# Fitting a nanobody to an MmcQ/YjbR protein

How can a binder cover exposed aromatic rings while accommodating the charged groups beside them? Burying rings releases water favorably, but burying a charge without a partner is costly. This site on an MmcQ/YjbR family DNA-binding protein from Trichococcus poses that problem to a nanobody. All structures and outcomes here are computed rather than measured.

Target sequence: MEELHTVRNRLIALCQEHAHVIEDYPFGDSEWTVMRHEGNRKTFAYIYERNGEIWLNVKNTPERNDYLRETIPEIMPAYHMNKTHWITLRLVSEELYPIADRIITESYRLTQTKPRKKALARQKEEEL

Starting nanobody: EVQLVESGGGLVQAGGSLRLSCVASGIDSLSPLMAWYRQPPGNERDWVATIIFDKTNYADSVKGRFTVSRDNAKNTLYLQMNSLEPEDTATYYCWDDEDLIWGQGTLVTVSS

Folding the sequences together gives this model.
Amino acid sequence: MEELHTVRNRLIALCQEHAHVIEDYPFGDSEWTVMRHEGNRKTFAYIYERNGEIWLNVKNTPERNDYLRETIPEIMPAYHMNKTHWITLRLVSEELYPIADRIITESYRLTQTKPRKKALARQKEEEL
Amino acid sequence: EVQLVESGGGLVQAGGSLRLSCVASGIDSLSPLMAWYRQPPGNERDWVATIIFDKTNYADSVKGRFTVSRDNAKNTLYLQMNSLEPEDTATYYCWDDEDLIWGQGTLVTVSS
């Protein structure tokens, strides 16, 4: 696999193809990138360095995640996450980028909330 | 449904220590990104610390005094608070980034 920063940047670019995406760095360094929806602030992808590789964590339904883990060897239960809703893809080869794009898109859509009444959004802001 | 319950707050003398706990229920593991916030009386809620897996970050005001940790077997997030000062008086909240929820809070009062 290519240089780690190149792999990370390609994954970020795949995430950035979707509308209203925030690129966040909770530790201020480049080792952990958290991709969020701008509107509801939910995370749809974690992109991070582990064991000399770039790992991608995305969210999906338990049934979809079971299928993905069964059929793609580079997909495993998410590292230290809720295993039924999160999976990890190890970006260890170039042919995995189409798979990454697909599961990023699925996670983006799953974590995207439909427009809701402003009362619910206002209530959440007032609590913060 | 996911719920967070903080505990371990109380009255402590300046210079003392407390360990706060945040127990998560309704899930089989803690979210990878969790945080502690605090709300001093009459003020806004302030960020205290963030943990993502085993990596941590802290507000400047608490660095070296506070330590966040997690016990995944118990679905519990901890905040160890040492060398407490009166300005640490606040209600402390646990934040779950995946579910976008807060706990109910636990009050810490530091007397001089």

Numbering is sequential along each chain and follows no antibody scheme. Each mutant is made from, and compared with, the baseline: the best design so far.

## E98M

Is binding impaired by E98M?

Result: Yes, it is predicted to be impaired. In the binder's CDR3, E98 forms a salt bridge with target K59 and both hydrogen-bonds to and rests against target W86. Methionine has similar reach but no carboxylate, so losing the polar pairing is a plausible cause. The mutant cannot be placed reliably on the target and is discarded.

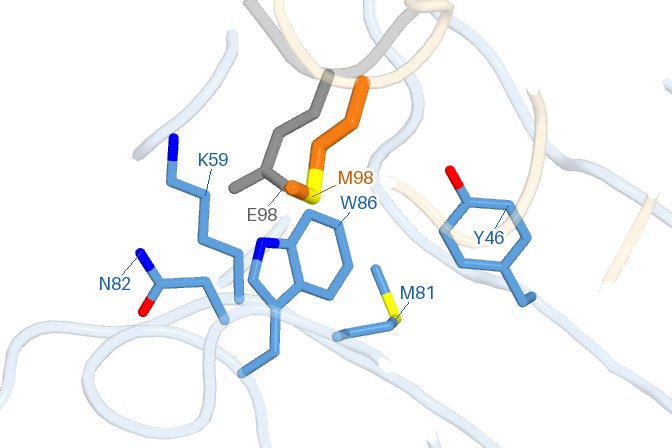
E98M near target K59 and W86, with the old side chain gray, the new one orange and target residues blue. Here and below, any dashes link polar atoms that lie close in one sampled model; the discussion ignores those that don't recur across predictions.

## F53S

Does F53S improve or worsen binding?

Result: Neither; it looks neutral in the prediction. F53, in the binder's CDR2, lies against target Y79 and M81. Serine instead touches target W32 and hydrogen-bonds to the Y79 backbone, while binder S29 and I52 reach target N82 and P26, respectively. These contacts may offset the missing ring. The baseline keeps F53.

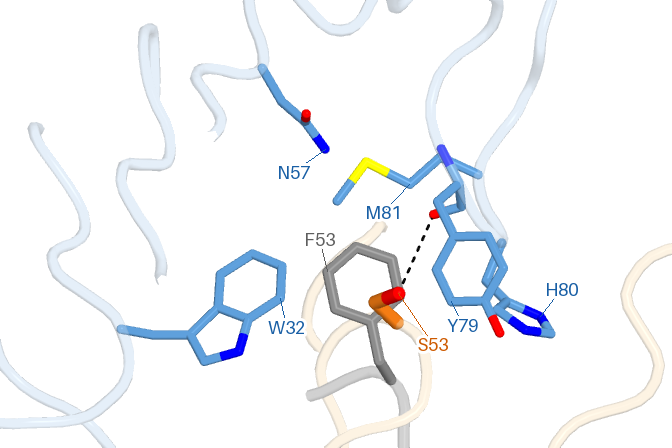
F53S among target W32, Y79 and M81.

## S29K/L33R/D97L

Suppose S29K/L33R/D97L is present. Does the nanobody become a poorer binder?

Result: Yes, a poorer one is predicted, with no dependable pose. In the baseline, binder S29 has no steady partner, L33 meets target P26, and D97 pairs with target R36 and T43. Removing an acid and adding positive charges may be unfavorable near that arginine, but no single change can be blamed. None is kept.

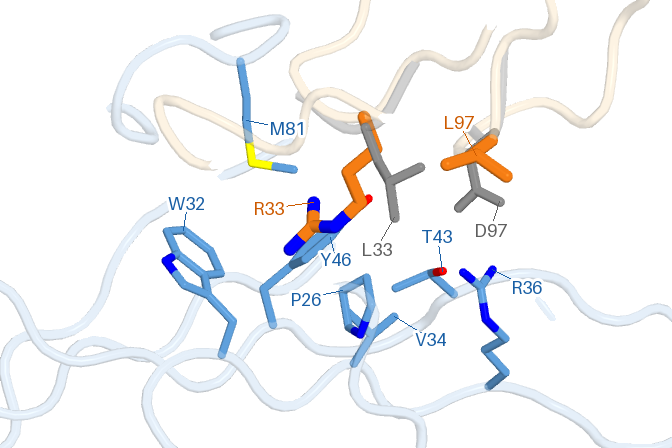
D97L and L33R laid onto the earlier pose, near target P26, R36 and T43.

## T56I

Is the interaction likely to be reinforced by T56I?

Result: Yes, the prediction has it reinforced. Neither side chain at this CDR2 position steadily touches the target, so direct contacts do not explain the gain. The pose shifts, letting binder R70 hydrogen-bond to target Y79 and binder N72 meet target M81, which suggests an indirect effect. T56I joins the baseline.

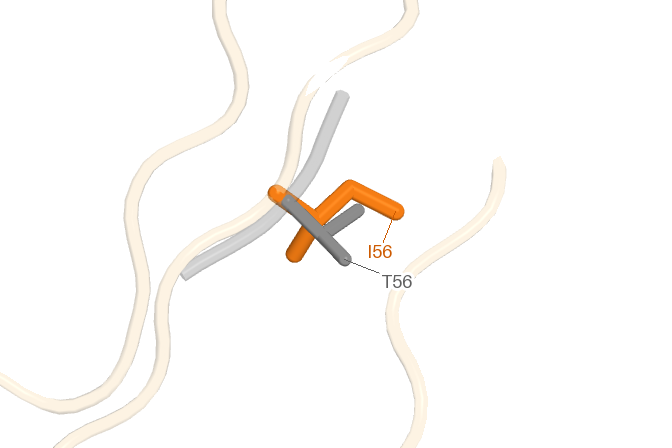
T56I, with the old binder laid onto the new pose and no target residue close enough to draw.

## S29F/P32T/I52F

Does S29F/P32T/I52F reduce how well the binder holds on?

Result: Yes, the predicted hold is greatly reduced. Binder S29 has no steady contact, but P32 sits against target Y46 and W86, and binder I52 nestles among target P26, F27, W32 and Y46. The mutant has no credible pose. Loosening CDR1 or crowding these rings could be responsible, and the baseline stands.

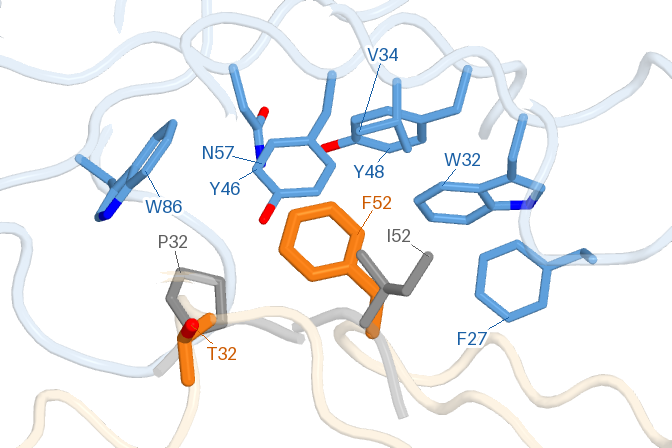
I52F and P32T beside target F27, W32, Y46 and W86.

## K55Y

Does the K55Y mutant gain or lose affinity relative to the baseline?

Result: It gains predicted affinity. In CDR2, K55 forms a salt bridge with target E31 and leans on target W32. Tyrosine keeps the W32 contact and adds packing and a hydrogen bond with target R50; a ring may suit these flat groups better than a flexible chain does.

As the pose shifts, binder D99 pairs with target K42, while binder D54 and R70 release target R50 and Y79, respectively. K55Y is carried forward.

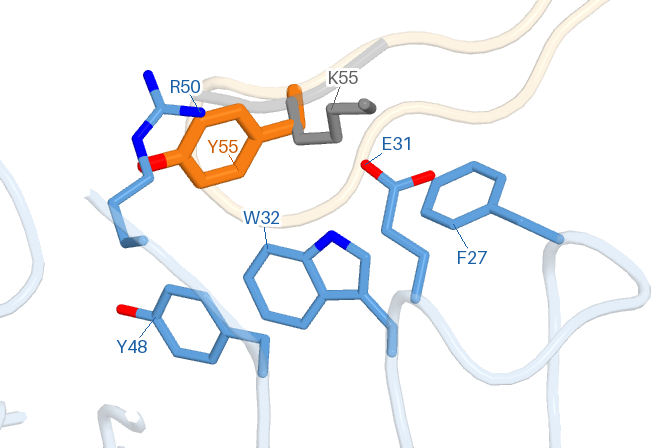
K55Y near target E31, W32 and R50.

## D28N/F53L/L100E

Is binding impaired by D28N/F53L/L100E?

Result: Yes, severely, according to the prediction. Binder F53 now occupies a pocket formed by target W32, Y46, N57, A78, Y79 and W86. In a shifted pose, leucine instead meets target W32, Y48 and M81. Binder E100 adds a salt bridge to its predecessor's contact with target R41, but binder D99 loses target K42, and position 28 stays unengaged. Poorer pocket filling may contribute. The mutant is dropped.

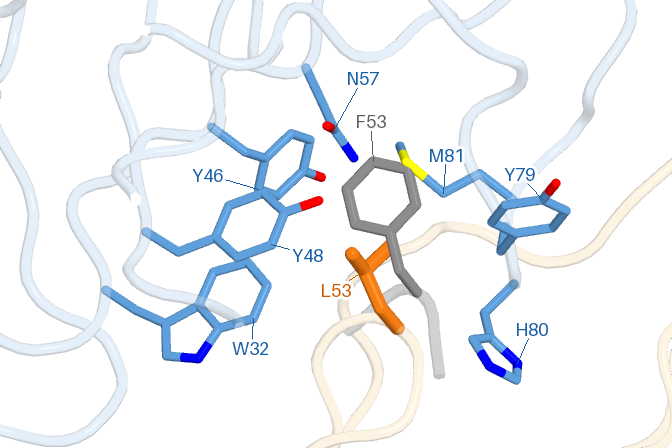
F53L among target W32, Y46, Y48, Y79 and M81.

## D97I

Does D97I improve or worsen binding?

Result: It worsens modelled binding. The CDR3 aspartate forms a salt bridge with target R36, which isoleucine merely grazes. New contacts from binder D54 to target R50 and binder Y55 to target F27 apparently cannot repay the lost charge pairing. D97 stays.

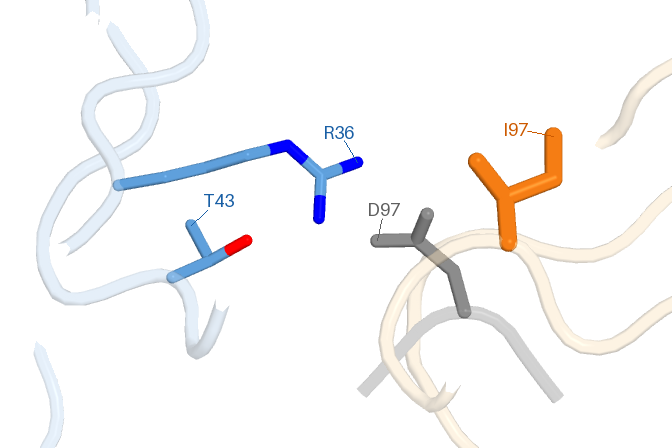
D97I beside target R36 and T43.

## P32A

Suppose P32A is present. Does the nanobody become a poorer binder?

Result: Yes, a far poorer one is expected. The CDR1 proline spans target Y46 and W86, whereas alanine reaches only Y46. The pose moves, and despite some new contacts, binder F53 loses target Y79 and binder D99 loses target K42. Proline probably supplies both a packing surface and a restrained backbone, and it is retained.

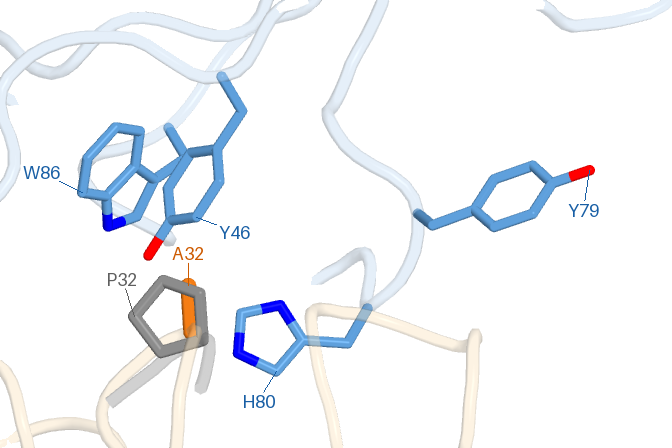
P32A near target Y46, Y79 and W86.

## L33I/I52T/F53Y

Is the interaction likely to be reinforced by L33I/I52T/F53Y?

Result: No, it is predicted to be badly undermined. In the baseline, binder L33 touches target P26, binder I52 meets target F27, W32 and Y46, and binder F53 fills its pocket. New hydroxyl groups may be costly to bury here, but without a trustworthy pose this remains conjecture. The baseline is unchanged.

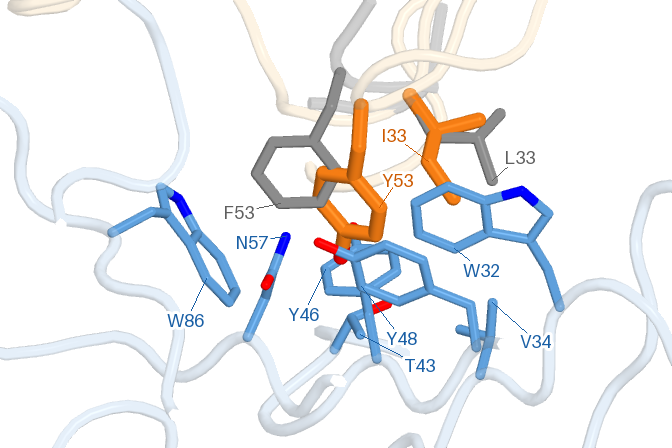
F53Y and L33I laid onto the earlier pose, near target W32, Y46 and W86.

## L30K/T50V/L100N

Does L30K/T50V/L100N loosen the binder's hold?

Result: No, the computed hold becomes firmer. Binder position 30 gives up a glancing contact with target Y79, and position 100 leaves target R41. Binder V50 meets target F27 as threonine does, with a methyl replacing the hydroxyl.

In the shifted pose, binder A35, Y37 and W47 also gather around F27, although binder I52 leaves it. A more hydrophobic enclosure may explain the gain, but the changes are not tested separately. All three enter the baseline.

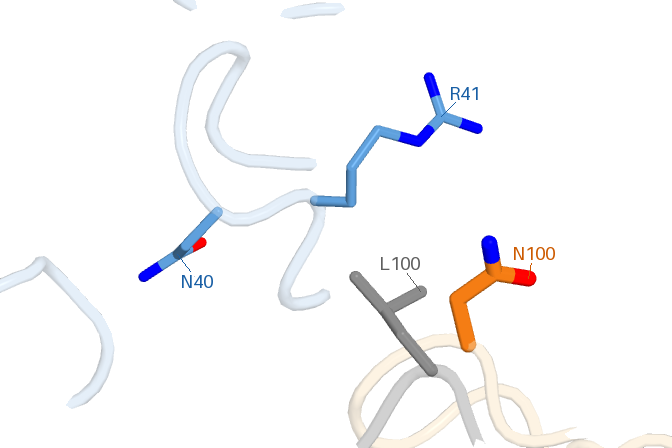
L100N beside target N40 and R41.

## F53G/Y55K/N57K

Does the F53G/Y55K/N57K mutant gain or lose affinity?

Result: It suffers a large loss of predicted affinity. Binder G53 vacates the pocket and only brushes target H80. Binder K55 trades contacts with target D29 and W32 for a salt bridge to target E31, and binder position 57 loses its faint touch on D29. The pose shifts, plausibly because CDR2 has shed so much aromatic surface. These changes are left behind.

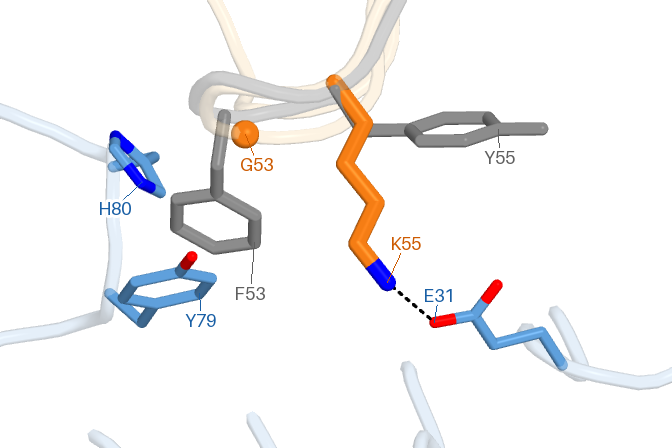
F53G and Y55K near target E31, Y79 and H80, with the old binder laid onto the new pose.

## K30Q/L33F/F53W

Is binding impaired by K30Q/L33F/F53W?

Result: Yes, predicted binding falls sharply. Binder W53 keeps phenylalanine's partners, binder F33 replaces marginal contacts with packing against target P26 and Y46, and binder Q30 gains a backbone hydrogen bond to target K83. Binder P32 does lose target W86, perhaps through crowding, but the contacts do not readily explain so large a drop. The mutant is set aside.

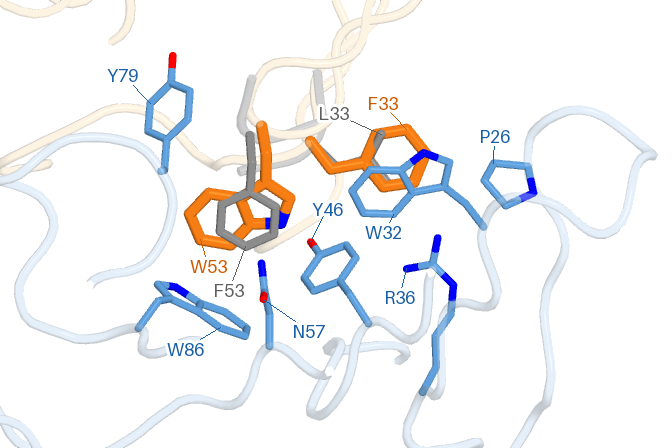
F53W and L33F among target P26, W32, Y46 and W86.

## D28R/K30Y/Y55W

Does D28R/K30Y/Y55W improve or worsen binding?

Result: It improves computed binding. Unlike the unengaged lysine, binder Y30 lies against target Y79 and M81. Binder W55 stays on target W32 but gives up tyrosine's contacts with target D29. Binder position 28 remains free, and E98 gains a backbone hydrogen bond to target K42. Added aromatic packing may help, though the credit belongs to the set, which is carried forward.

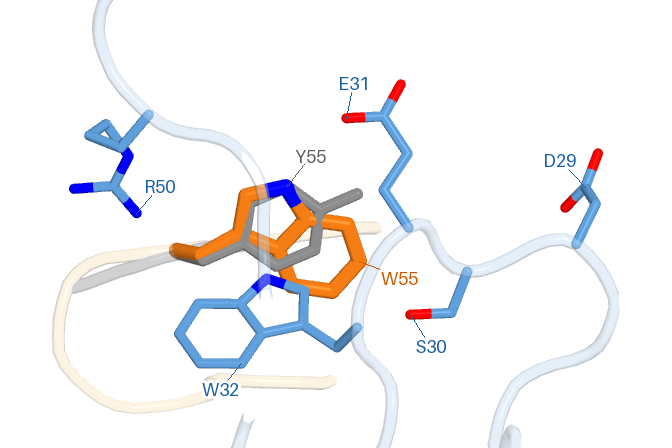
Y55W near target D29, W32 and R50.

## I52V

Suppose I52V is present. Does the nanobody become a poorer binder?

Result: Yes, a poorer one in the prediction. Both CDR2 side chains touch target W32 and Y46, so the partners alone offer no explanation. Valine is one carbon smaller and may fill the space less snugly. I52 stays.

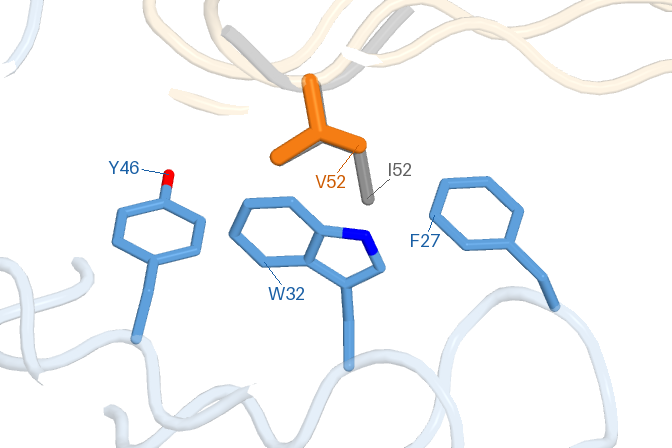
I52V beside target F27, W32 and Y46.

## S29R/L33R/F53I

Is the interaction likely to be reinforced by S29R/L33R/F53I?

Result: No, it is expected to be greatly undermined, and no reliable pose emerges. In the baseline, binder S29 skims target M81 and H85, binder L33 rests on target F27, and binder F53 occupies the pocket. Placing charge on a hydrophobic surface and replacing a flat ring with a branched chain could both hurt. The baseline stands.

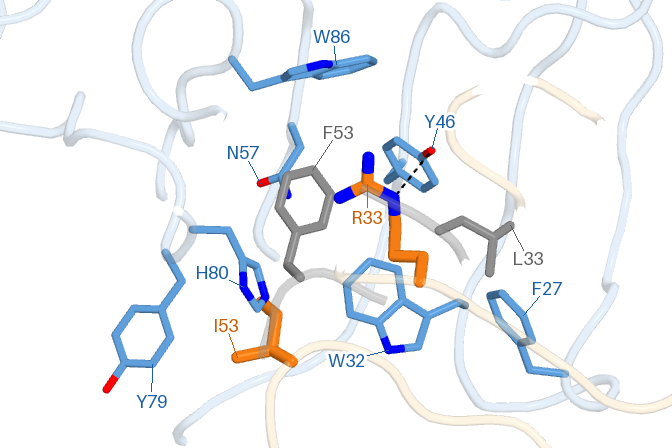
F53I and L33R near target F27, W32, Y46 and W86.

## The resulting design

The best design carries D28R/L30Y/T50V/K55W/T56I/L100N. Its interface is confidently modelled, and it is predicted to bind far better than the starting nanobody.

Final sequence: EVQLVESGGGLVQAGGSLRLSCVASGIRSYSPLMAWYRQPPGNERDWVAVIIFDWINYADSVKGRFTVSRDNAKNTLYLQMNSLEPEDTATYYCWDDEDNIWGQGTLVTVSS

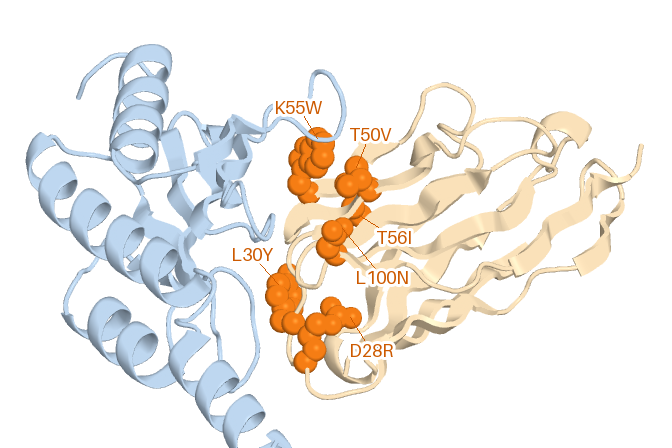
The whole final complex, with the target pale blue, the binder pale orange and side chains that differ from the start as orange spheres.

## What this target wants

The predictions favor a closely fitted hydrophobic core, with binder P32 against target Y46 and W86, and binder I52 against target W32 and Y46. Binder F53 fills the adjoining pocket. Serine is tolerated there in the starting pose, but every later replacement fares far worse, always alongside other changes.

Around this core, the favored design sets aromatic Y30 against target Y79 and M81, and aromatic W55 against target W32. Binder L33, A35, W47, V50 and W95 enclose target F27, while binder I56 seems to help indirectly. Binder acids D97 and E98 pair with target R36 and K59, respectively; the bridge from binder D54 to target R50 appears more dispensable.

The predictions argue against making position 97 or 98 hydrophobic and against trimming P32 or I52. Less certainly, because those changes come in groups, they also disfavor adding charge, hydroxyl groups or bulk to the fitted core at binder positions 33, 52 and 53.